# Exploring a minibinder against a secreted protein

The target is a secreted protein: MRKLFLFFLLLVSSFGFAQSLNDYKTVVVPLKYEFLKTENQYRLATLSKFNLNKVGFDVYYSNQVVPNDINRCAVLNYDIVKDSGFLTTKLYITFKDCYGKIVYQSEVGVSREKEFQVAYTDALNKAFGFLYELEYQYNGGANVATVEQPQRQERTEKAEKREVVEKVETAPQSTPVVAVDPNELLFAQPLAGGNYQLIDSKPSVVIKLYKTSDANSFLAQKGNQQGVLVKKDNQWFFEYYQNDKLVSEKVNVKF

The starting minibinder is: MSFEEIFEEFEDDLEMRFENFKEYIEDNPDLRNLESIVKMLAKILKLSIEIFIEKLKKEIEKQQ

Computed backbone of the complex, before any changes:
């Protein structure tokens, strides 16, 4: 048996994969999209930043200052693109380099949800599902274009950029289980099936909500803590048992 | 949600659905005939009205 020869053939067939998305760490997310009327309509920019941070990118909105010491050609420009459909919502996501070349385009996320808020969220989440399958991992930027520009302000911005980058890099993606200040406003992002996820200002998913037969209550997961989110006197409370005692915590929610 | 907000949302929803329909017809020229357009518009209007009615019903029941 030339098992050594067959083993060698199998090794040769295992080519390294060039993933150009892995050449980038920084993504800019628009607040306004072509198919929408207002900035962050349906909270799609918020949802985009959340998913991109979870993937591992450093994310800036288009109205924020990107640190000047970042090479412009080391930044990806994110977009959400809508395809036409009849009674269906079709979205995909694109990432373009500094020359406008598409570095990555997702498959189309399709939703048949009736309400636009739910339909856009559902379709966008499905489009991000394809991005998650890539198993993105930053490679240090070896293949990024090195077009240099004179930068007369980079020294001052560099100090600020280090603080901003350090904050973003040290903010763990998907730390959805962290207890949030009860006075902090959480935004409810609808999911398919009448469920929600509650997002803080970072953004992070801090509570997942599961629809019940009662519109005034949800099954809730806050990290590893299961409980209920109940509406009492037009206020929302996260309730659970701890040591056989009911704990009730007020949650500020914008649905 | 106030009744005013529900009516405004209905108007915005219907406008968005009409814009999406127009885009769909532009992308599918074979559907540019009266029979197809009427059938598709009827489905769009039915969906928009059903959503509006469900929100109105929920708000009326909440004010019991």
């Amino acid at each position: 048996m030339r098992k050594l020869f067959l083993f060698f053939l199998l090794l040769v067939s295992s080519f390294g994969f060039a993933q150009s998305l892995n050449d980038y760490k920084t993504v800019v997310v628009p607040l306004k999209y072509e198919f929408l009327k207002t900035e962050n309509q349906y909270r799609l920019a918020t949802l985009s930043k959340f998913n991109l941070n979870k993937v591992g990118f450093d994310v800036y909105y288009s109205n924020q200052v990107v640190p000047n010491d970042i090479n412009r050609c080391a930044v990806l420009n994110y977009d959400i693109v809508k395809d036409s459909g009849f009674l269906t919502t079709k979205l995909y996501i694109t990432f373009k380099d500094c020359y406008g070349k598409i570095v990555y385009q997702s498959e189309v996320g399709v939703s048949r949800e009736k309400e636009f808020q739910v339909a856009y969220t559902d379709a966008l989440n499905k489009a991000f599902g394809f991005l998650y399958e890539l198993e993105y991992q930053y490679n240090g930027g070896a293949n990024v274009a090195t077009v240099e520009q004179p930068q007369r302000q980079e020294r001052t911005e560099k100090a600020e950029k280090r603080e901003v980058v350090e904050k973003v890099e040290t903010a763990p993606q998907s730390t959805p289980v962290v207890a949030v200040d009860p006075n902090e406003l959480l935004f409810a992002q609808p999911l398919a099936g009448g469920n929600y996820q509650l997002i803080d200002s970072k953004p992070s998913v801090v509570i997942k909500l599961y629809k019940t037969s009662d519109a005034n209550s949800f099954l809730a997961q806050k990290g590893n803590q299961q409980g209920v989110l109940v509406k009492k006197d037009n206020q929302w409370f996260f309730e659970y048992y701890q040591n056989d005692k009911l704990v009730s915590e007020k949650v500020n929610v914008k649905f | 949600m106030s009744f005013e907000e529900i009516f405004e949302e209905f108007e915005d929803d219907l406008e968005m659905r009409f814009e999406n329909f127009k885009e769909y017809i532009e992308d599918n020229p074979d559907l540019r005939n009266l029979e197809s357009i009427v059938k598709m518009l009827a489905k769009i209007l039915k969906l928009s009205i059903e959503i509006f009615i469900e929100k109105l019903k929920k708000e009326i029941e909440k004010q019991q």

All structures and binding effects here are inferred by computation, not measured.

## 1. M16Q, D30E, K43E, K57I

Q: Up, down or flat: predicted binding after the binder changes M16Q, D30E, K43E and K57I?

A: Sharply down. In the starting baseline, binder Met16 rests against target Phe116 and binder Lys43 against target Phe86; the other two positions make no lasting contact. The mutant cannot be placed reliably, so contacts cannot explain the loss.

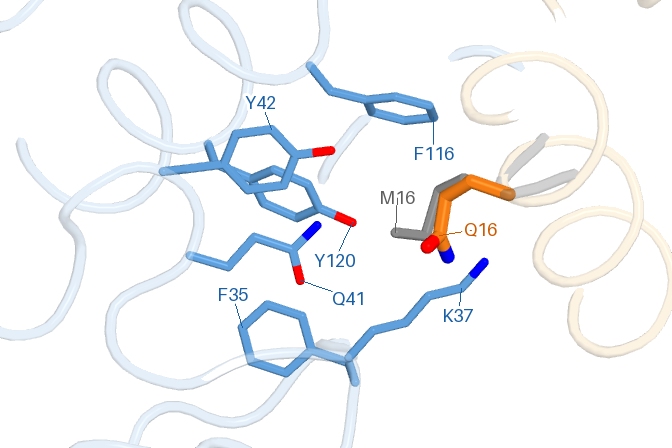
M16Q overlaid on the earlier pose near target Phe116, with the old side chain gray, the new one orange and target residues blue. Here and below, any dashes link polar atoms that lie close in one sampled model; the text counts only contacts that most of the models share.

## 2. M16Y, E19A, E23D, E50M

Q: Assume M16Y, E19A, E23D and E50M are introduced. Is binding predicted to drop?

A: Yes. Binder Tyr16 keeps target Phe116, reaches Lys37 and hydrogen-bonds to Gln41. However, the binder's shorter Asp23 loses the salt bridge to target Lys82, its Asp13 leaves Phe116, and positions 19 and 50 give up glancing contacts. These losses may outweigh the gains.

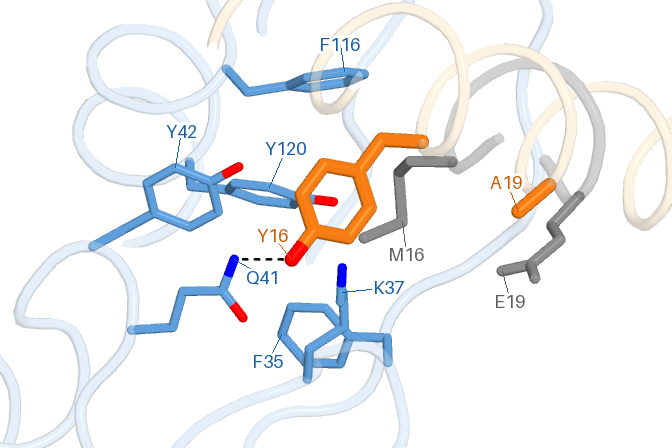
M16Y and E19A near target Lys37, Gln41 and Phe116.

## 3. Y24V

Q: A basic question: what does Y24V do to predicted affinity?

A: It reduces it. Binder Val24 meets target Ser84, Gly85 and Phe86 just as tyrosine does, so the partners alone offer no explanation. Perhaps a broad ring covers this loop more fully.

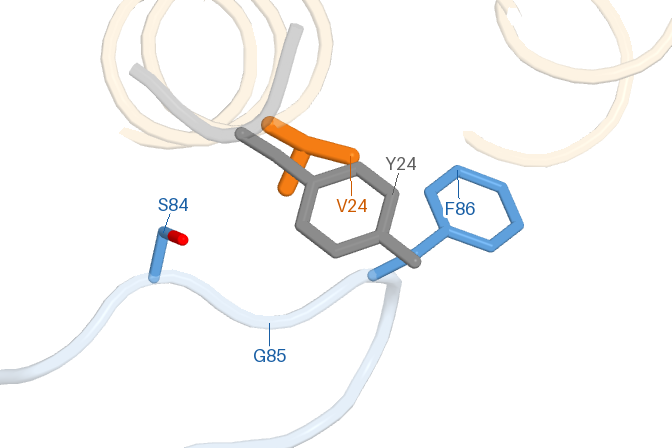
Y24V beside target Ser84, Gly85 and Phe86.

## 4. E19N, Y24E, I51V, K55R

Q: Would skipping the mutant with E19N, Y24E, I51V and K55R mean missing a better predicted binder?

A: No, predicted binding declines. Binder Glu24 retains only target Phe86, Val51 retains only target Lys114, and position 19 stops grazing target Lys37. Binder Arg55 preserves the salt bridge to target Glu115, and binder Asp12 gains one to Lys37, but these apparently cannot offset the thinner packing.

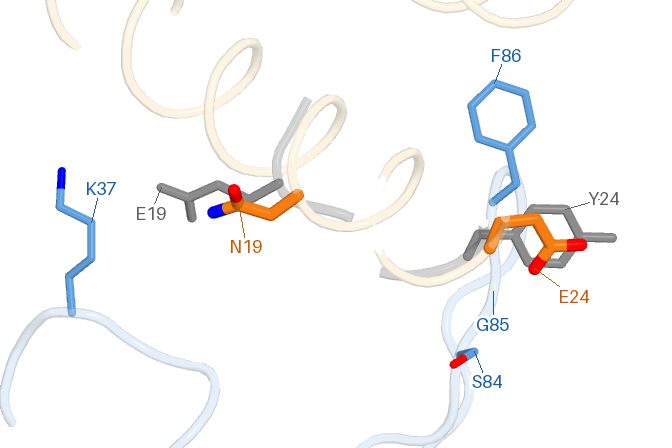
Y24E and E19N with target Lys37, Ser84 and Phe86.

## 5. I51D

Q: Does I51D weaken predicted binding?

A: Yes, greatly. Binder Ile51 lies against target Lys114 and Glu115, whereas Asp51 holds neither. A short carboxylate probably offers too little nonpolar surface and may repel Glu115. Elsewhere, binder Glu9 approaches that same negative charge, and binder Leu47 picks up target Leu87.

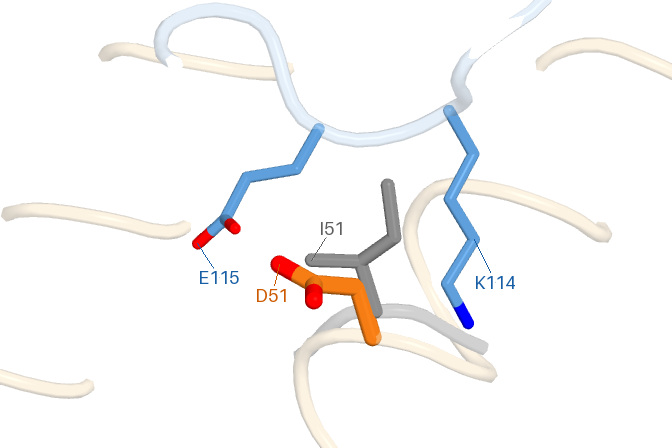
I51D beside target Lys114 and Glu115.

## 6. M16E

Q: Is modelled binding up, down or flat after M16E?

A: Up. Binder Glu16 keeps methionine's contact with target Phe116, adds packing against Tyr42, and hydrogen-bonds to target Tyr42 and Tyr120. Carboxylates pair well with tyrosine hydroxyls, and engaging more of this aromatic patch likely helps, although binder Asp13 leaves Phe116. This mutant becomes the baseline.

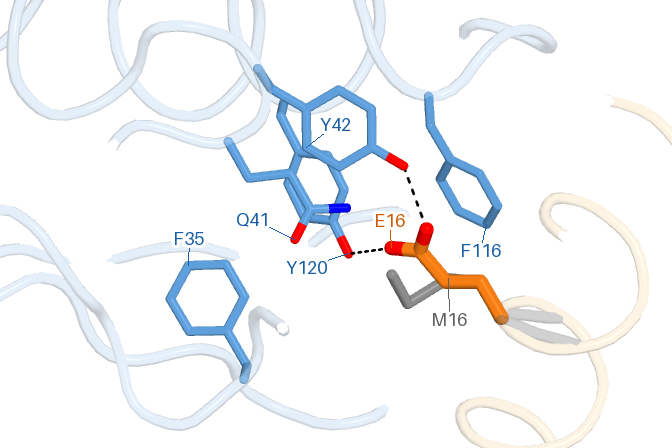
M16E among target Tyr42, Phe116 and Tyr120.

## 7. K43Q, L47V, S48N, K58E

Q: Suppose K43Q, L47V, S48N and K58E are added. Is binding expected to fall?

A: No, it is expected to rise. Binder Gln43 still touches target Phe86, and Val47 adds target Leu87 while keeping Lys114. Positions 48 and 58 have no stable partner before or after. Binder Asp13 regains target Phe116 and binder Lys55 recovers its salt bridge to target Glu115, though binder Glu9 nears that like charge. No single change can be credited, and all four join the baseline.

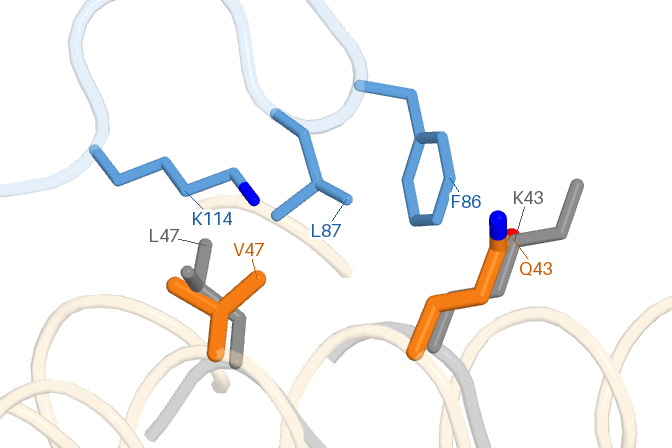
L47V and K43Q with target Phe86, Leu87 and Lys114.

## 8. E15D, R17E, N20D, F21Q

Q: What do E15D, R17E, N20D and F21Q do to computed affinity?

A: They reduce it severely. In the baseline, binder Glu15 pairs with target Lys37, Arg17 holds target Phe116 and the Lys114 backbone, Asn20 hydrogen-bonds to target Lys82, and Phe21 meets target Phe86. Disturbing all four may be too much, but the mutant yields no trustworthy arrangement to inspect.

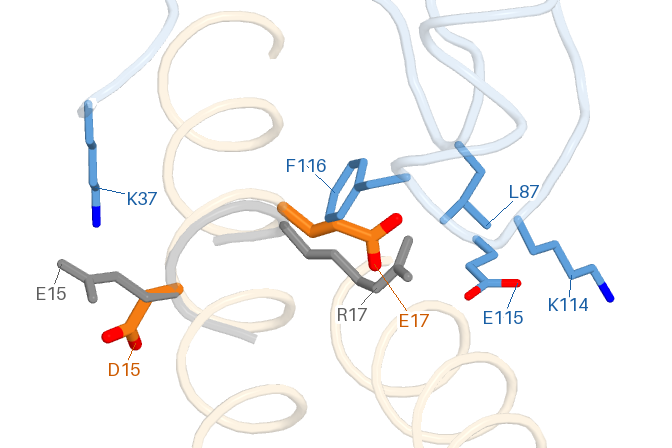
E15D and R17E overlaid on the earlier pose near target Lys37, Lys114 and Phe116.

## 9. E16F

Q: Would leaving out E16F mean overlooking a stronger predicted binder?

A: No, predicted binding is about the same. Binder Phe16 gives up glutamate's hydrogen bonds but lies against target Phe116 and Tyr120. Ring packing may compensate, suggesting that this patch accepts either chemistry. The baseline keeps Glu16.

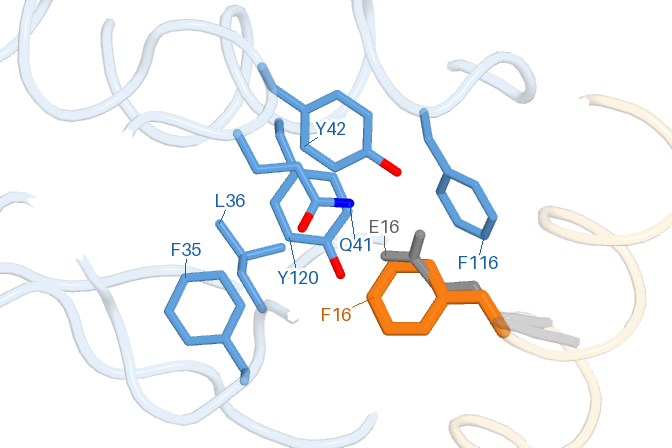
E16F among target Tyr42, Phe116 and Tyr120.

## 10. E59K

Q: Does E59K make this a weaker binder in the model?

A: No, predicted binding is essentially unchanged. Neither side chain at this second-helix position steadily touches the target, which probably explains why reversing the charge is tolerated. The baseline stands.

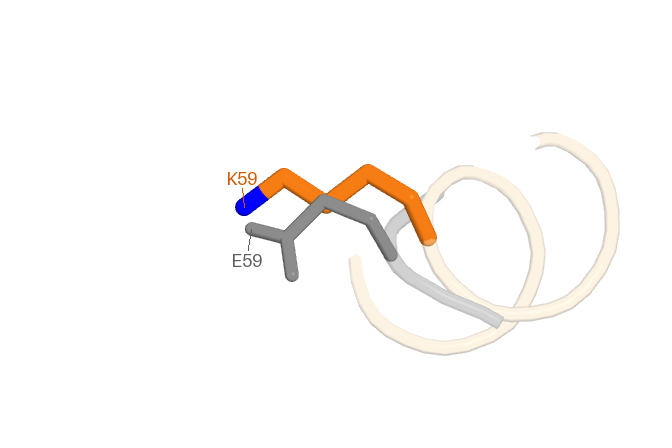
E59K, with no target residue close enough to draw.

## 11. S36N

Q: Up, down or flat: expected binding after S36N?

A: Flat. Binder position 36, also on the second helix, has no lasting target contact with either small polar residue. The change is not carried forward.

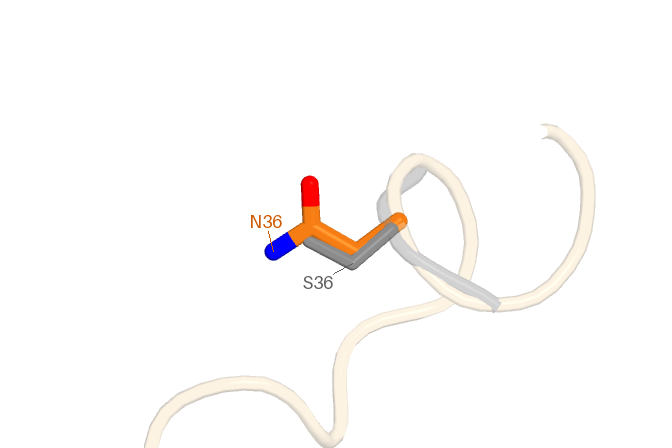
S36N, with the old binder overlaid on the new pose and no target residue nearby.

## 12. R17Q

Q: Assume R17Q is introduced. Is binding predicted to drop?

A: Yes. Binder Gln17 still leans on target Phe116 but lacks arginine's hydrogen bond to the backbone of target Lys114. Glutamine can donate hydrogen bonds too, so its shorter reach is a plausible cause.

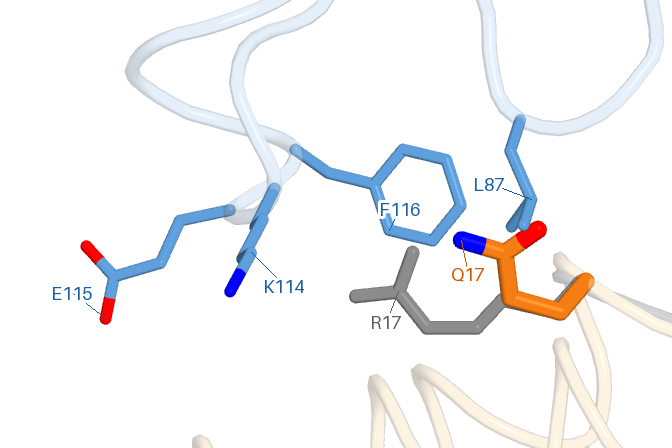
R17Q near target Lys114, Glu115 and Phe116.

## 13. I44Q

Q: Put simply, what does I44Q do to modelled affinity?

A: It lowers it greatly. Binder Gln44 keeps isoleucine's contact with target Phe86 and even hydrogen-bonds to its backbone, but the binder shifts. Its Asp12, Asp13 and Glu16 gain contacts with target Lys37, Tyr42 and Tyr120, respectively. Meanwhile, Glu16 stops packing against Tyr42 and binder Glu23 loses its salt bridge to target Lys82. Burying a polar amide beside Phe86 may cost more than the new bonds repay.

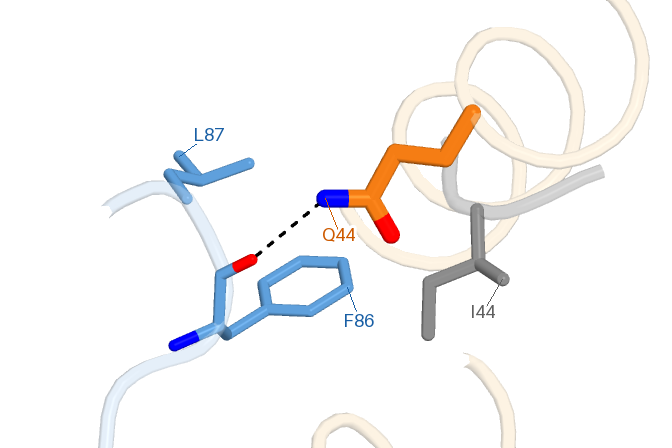
I44Q beside target Phe86 and Leu87.

## 14. D13E, E15Q, E23R, K55V

Q: Would passing over D13E, E15Q, E23R and K55V together forfeit a predicted gain?

A: No, predicted binding falls steeply. The binder moves, and its positions 15, 23 and 55 lose their salt bridges to target Lys37, Lys82 and Glu115, respectively. Binder Glu13 keeps target Phe116 but sits near negative Glu115. Poorer charge matching is a likely cause, though no change is tested alone.

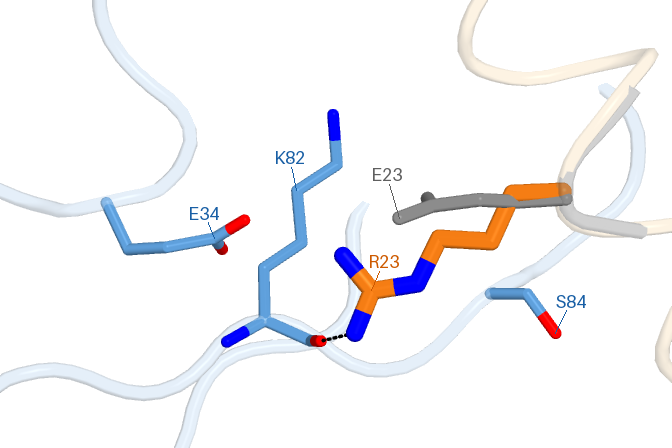
E23R near target Glu34, Lys82 and Ser84, with the old binder overlaid on the new pose.

## 15. E16Y, E23L, Y24N, I51N

Q: Do E16Y, E23L, Y24N and I51N weaken computed binding?

A: Yes, by a wide margin. In the baseline, these positions respectively engage the target's aromatic patch, Lys82, the Phe86 loop, and Lys114 with Glu115. The mutant's placement is too uncertain to say which contacts survive.

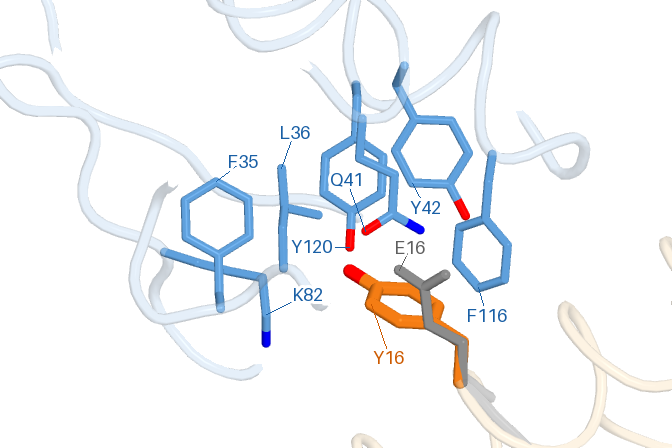
E16Y overlaid on the earlier pose near target Tyr42, Phe116 and Tyr120.

## What the predictions favor

The best design is mutant 7, which carries M16E, K43Q, L47V, S48N and K58E and has a confidently predicted interface: MSFEEIFEEFEDDLEERFENFKEYIEDNPDLRNLESIVKMLAQILKVNIEIFIEKLKEEIEKQQ

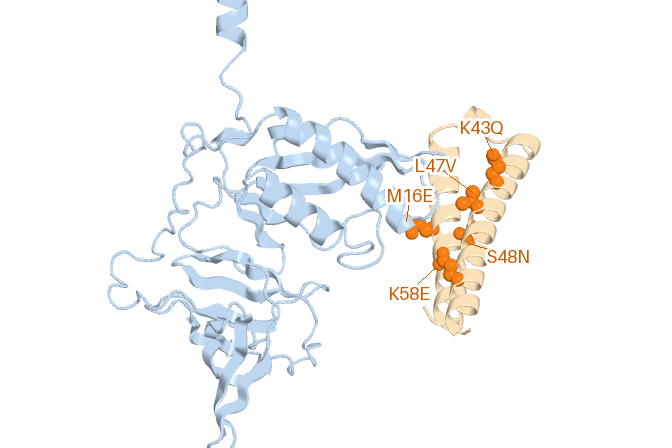
The final complex, with the target pale blue, the binder pale orange and side chains that differ from the start as orange spheres.

Around target Phe86, the predictions favor mostly nonpolar cover from binder Phe21, Tyr24, Met40 and Ile44, with Gln43 alongside. Binder Val47 and Ile51 extend that surface to target Leu87, Lys114 and Glu115. At the target's Tyr42, Phe116 and Tyr120 patch, glutamate and phenylalanine serve about equally at binder position 16, while position 17 favors arginine's long hydrogen-bond donor.

The favored design also matches charges, with binder Glu15, Glu23 and Lys55 opposite target Lys37, Lys82 and Glu115, although these positions are only tested in combination. The predictions advise against breaking those pairs together, shrinking binder Tyr24, or putting glutamine at 44 or aspartate at 51, where a hydrophobic side chain appears to fit best.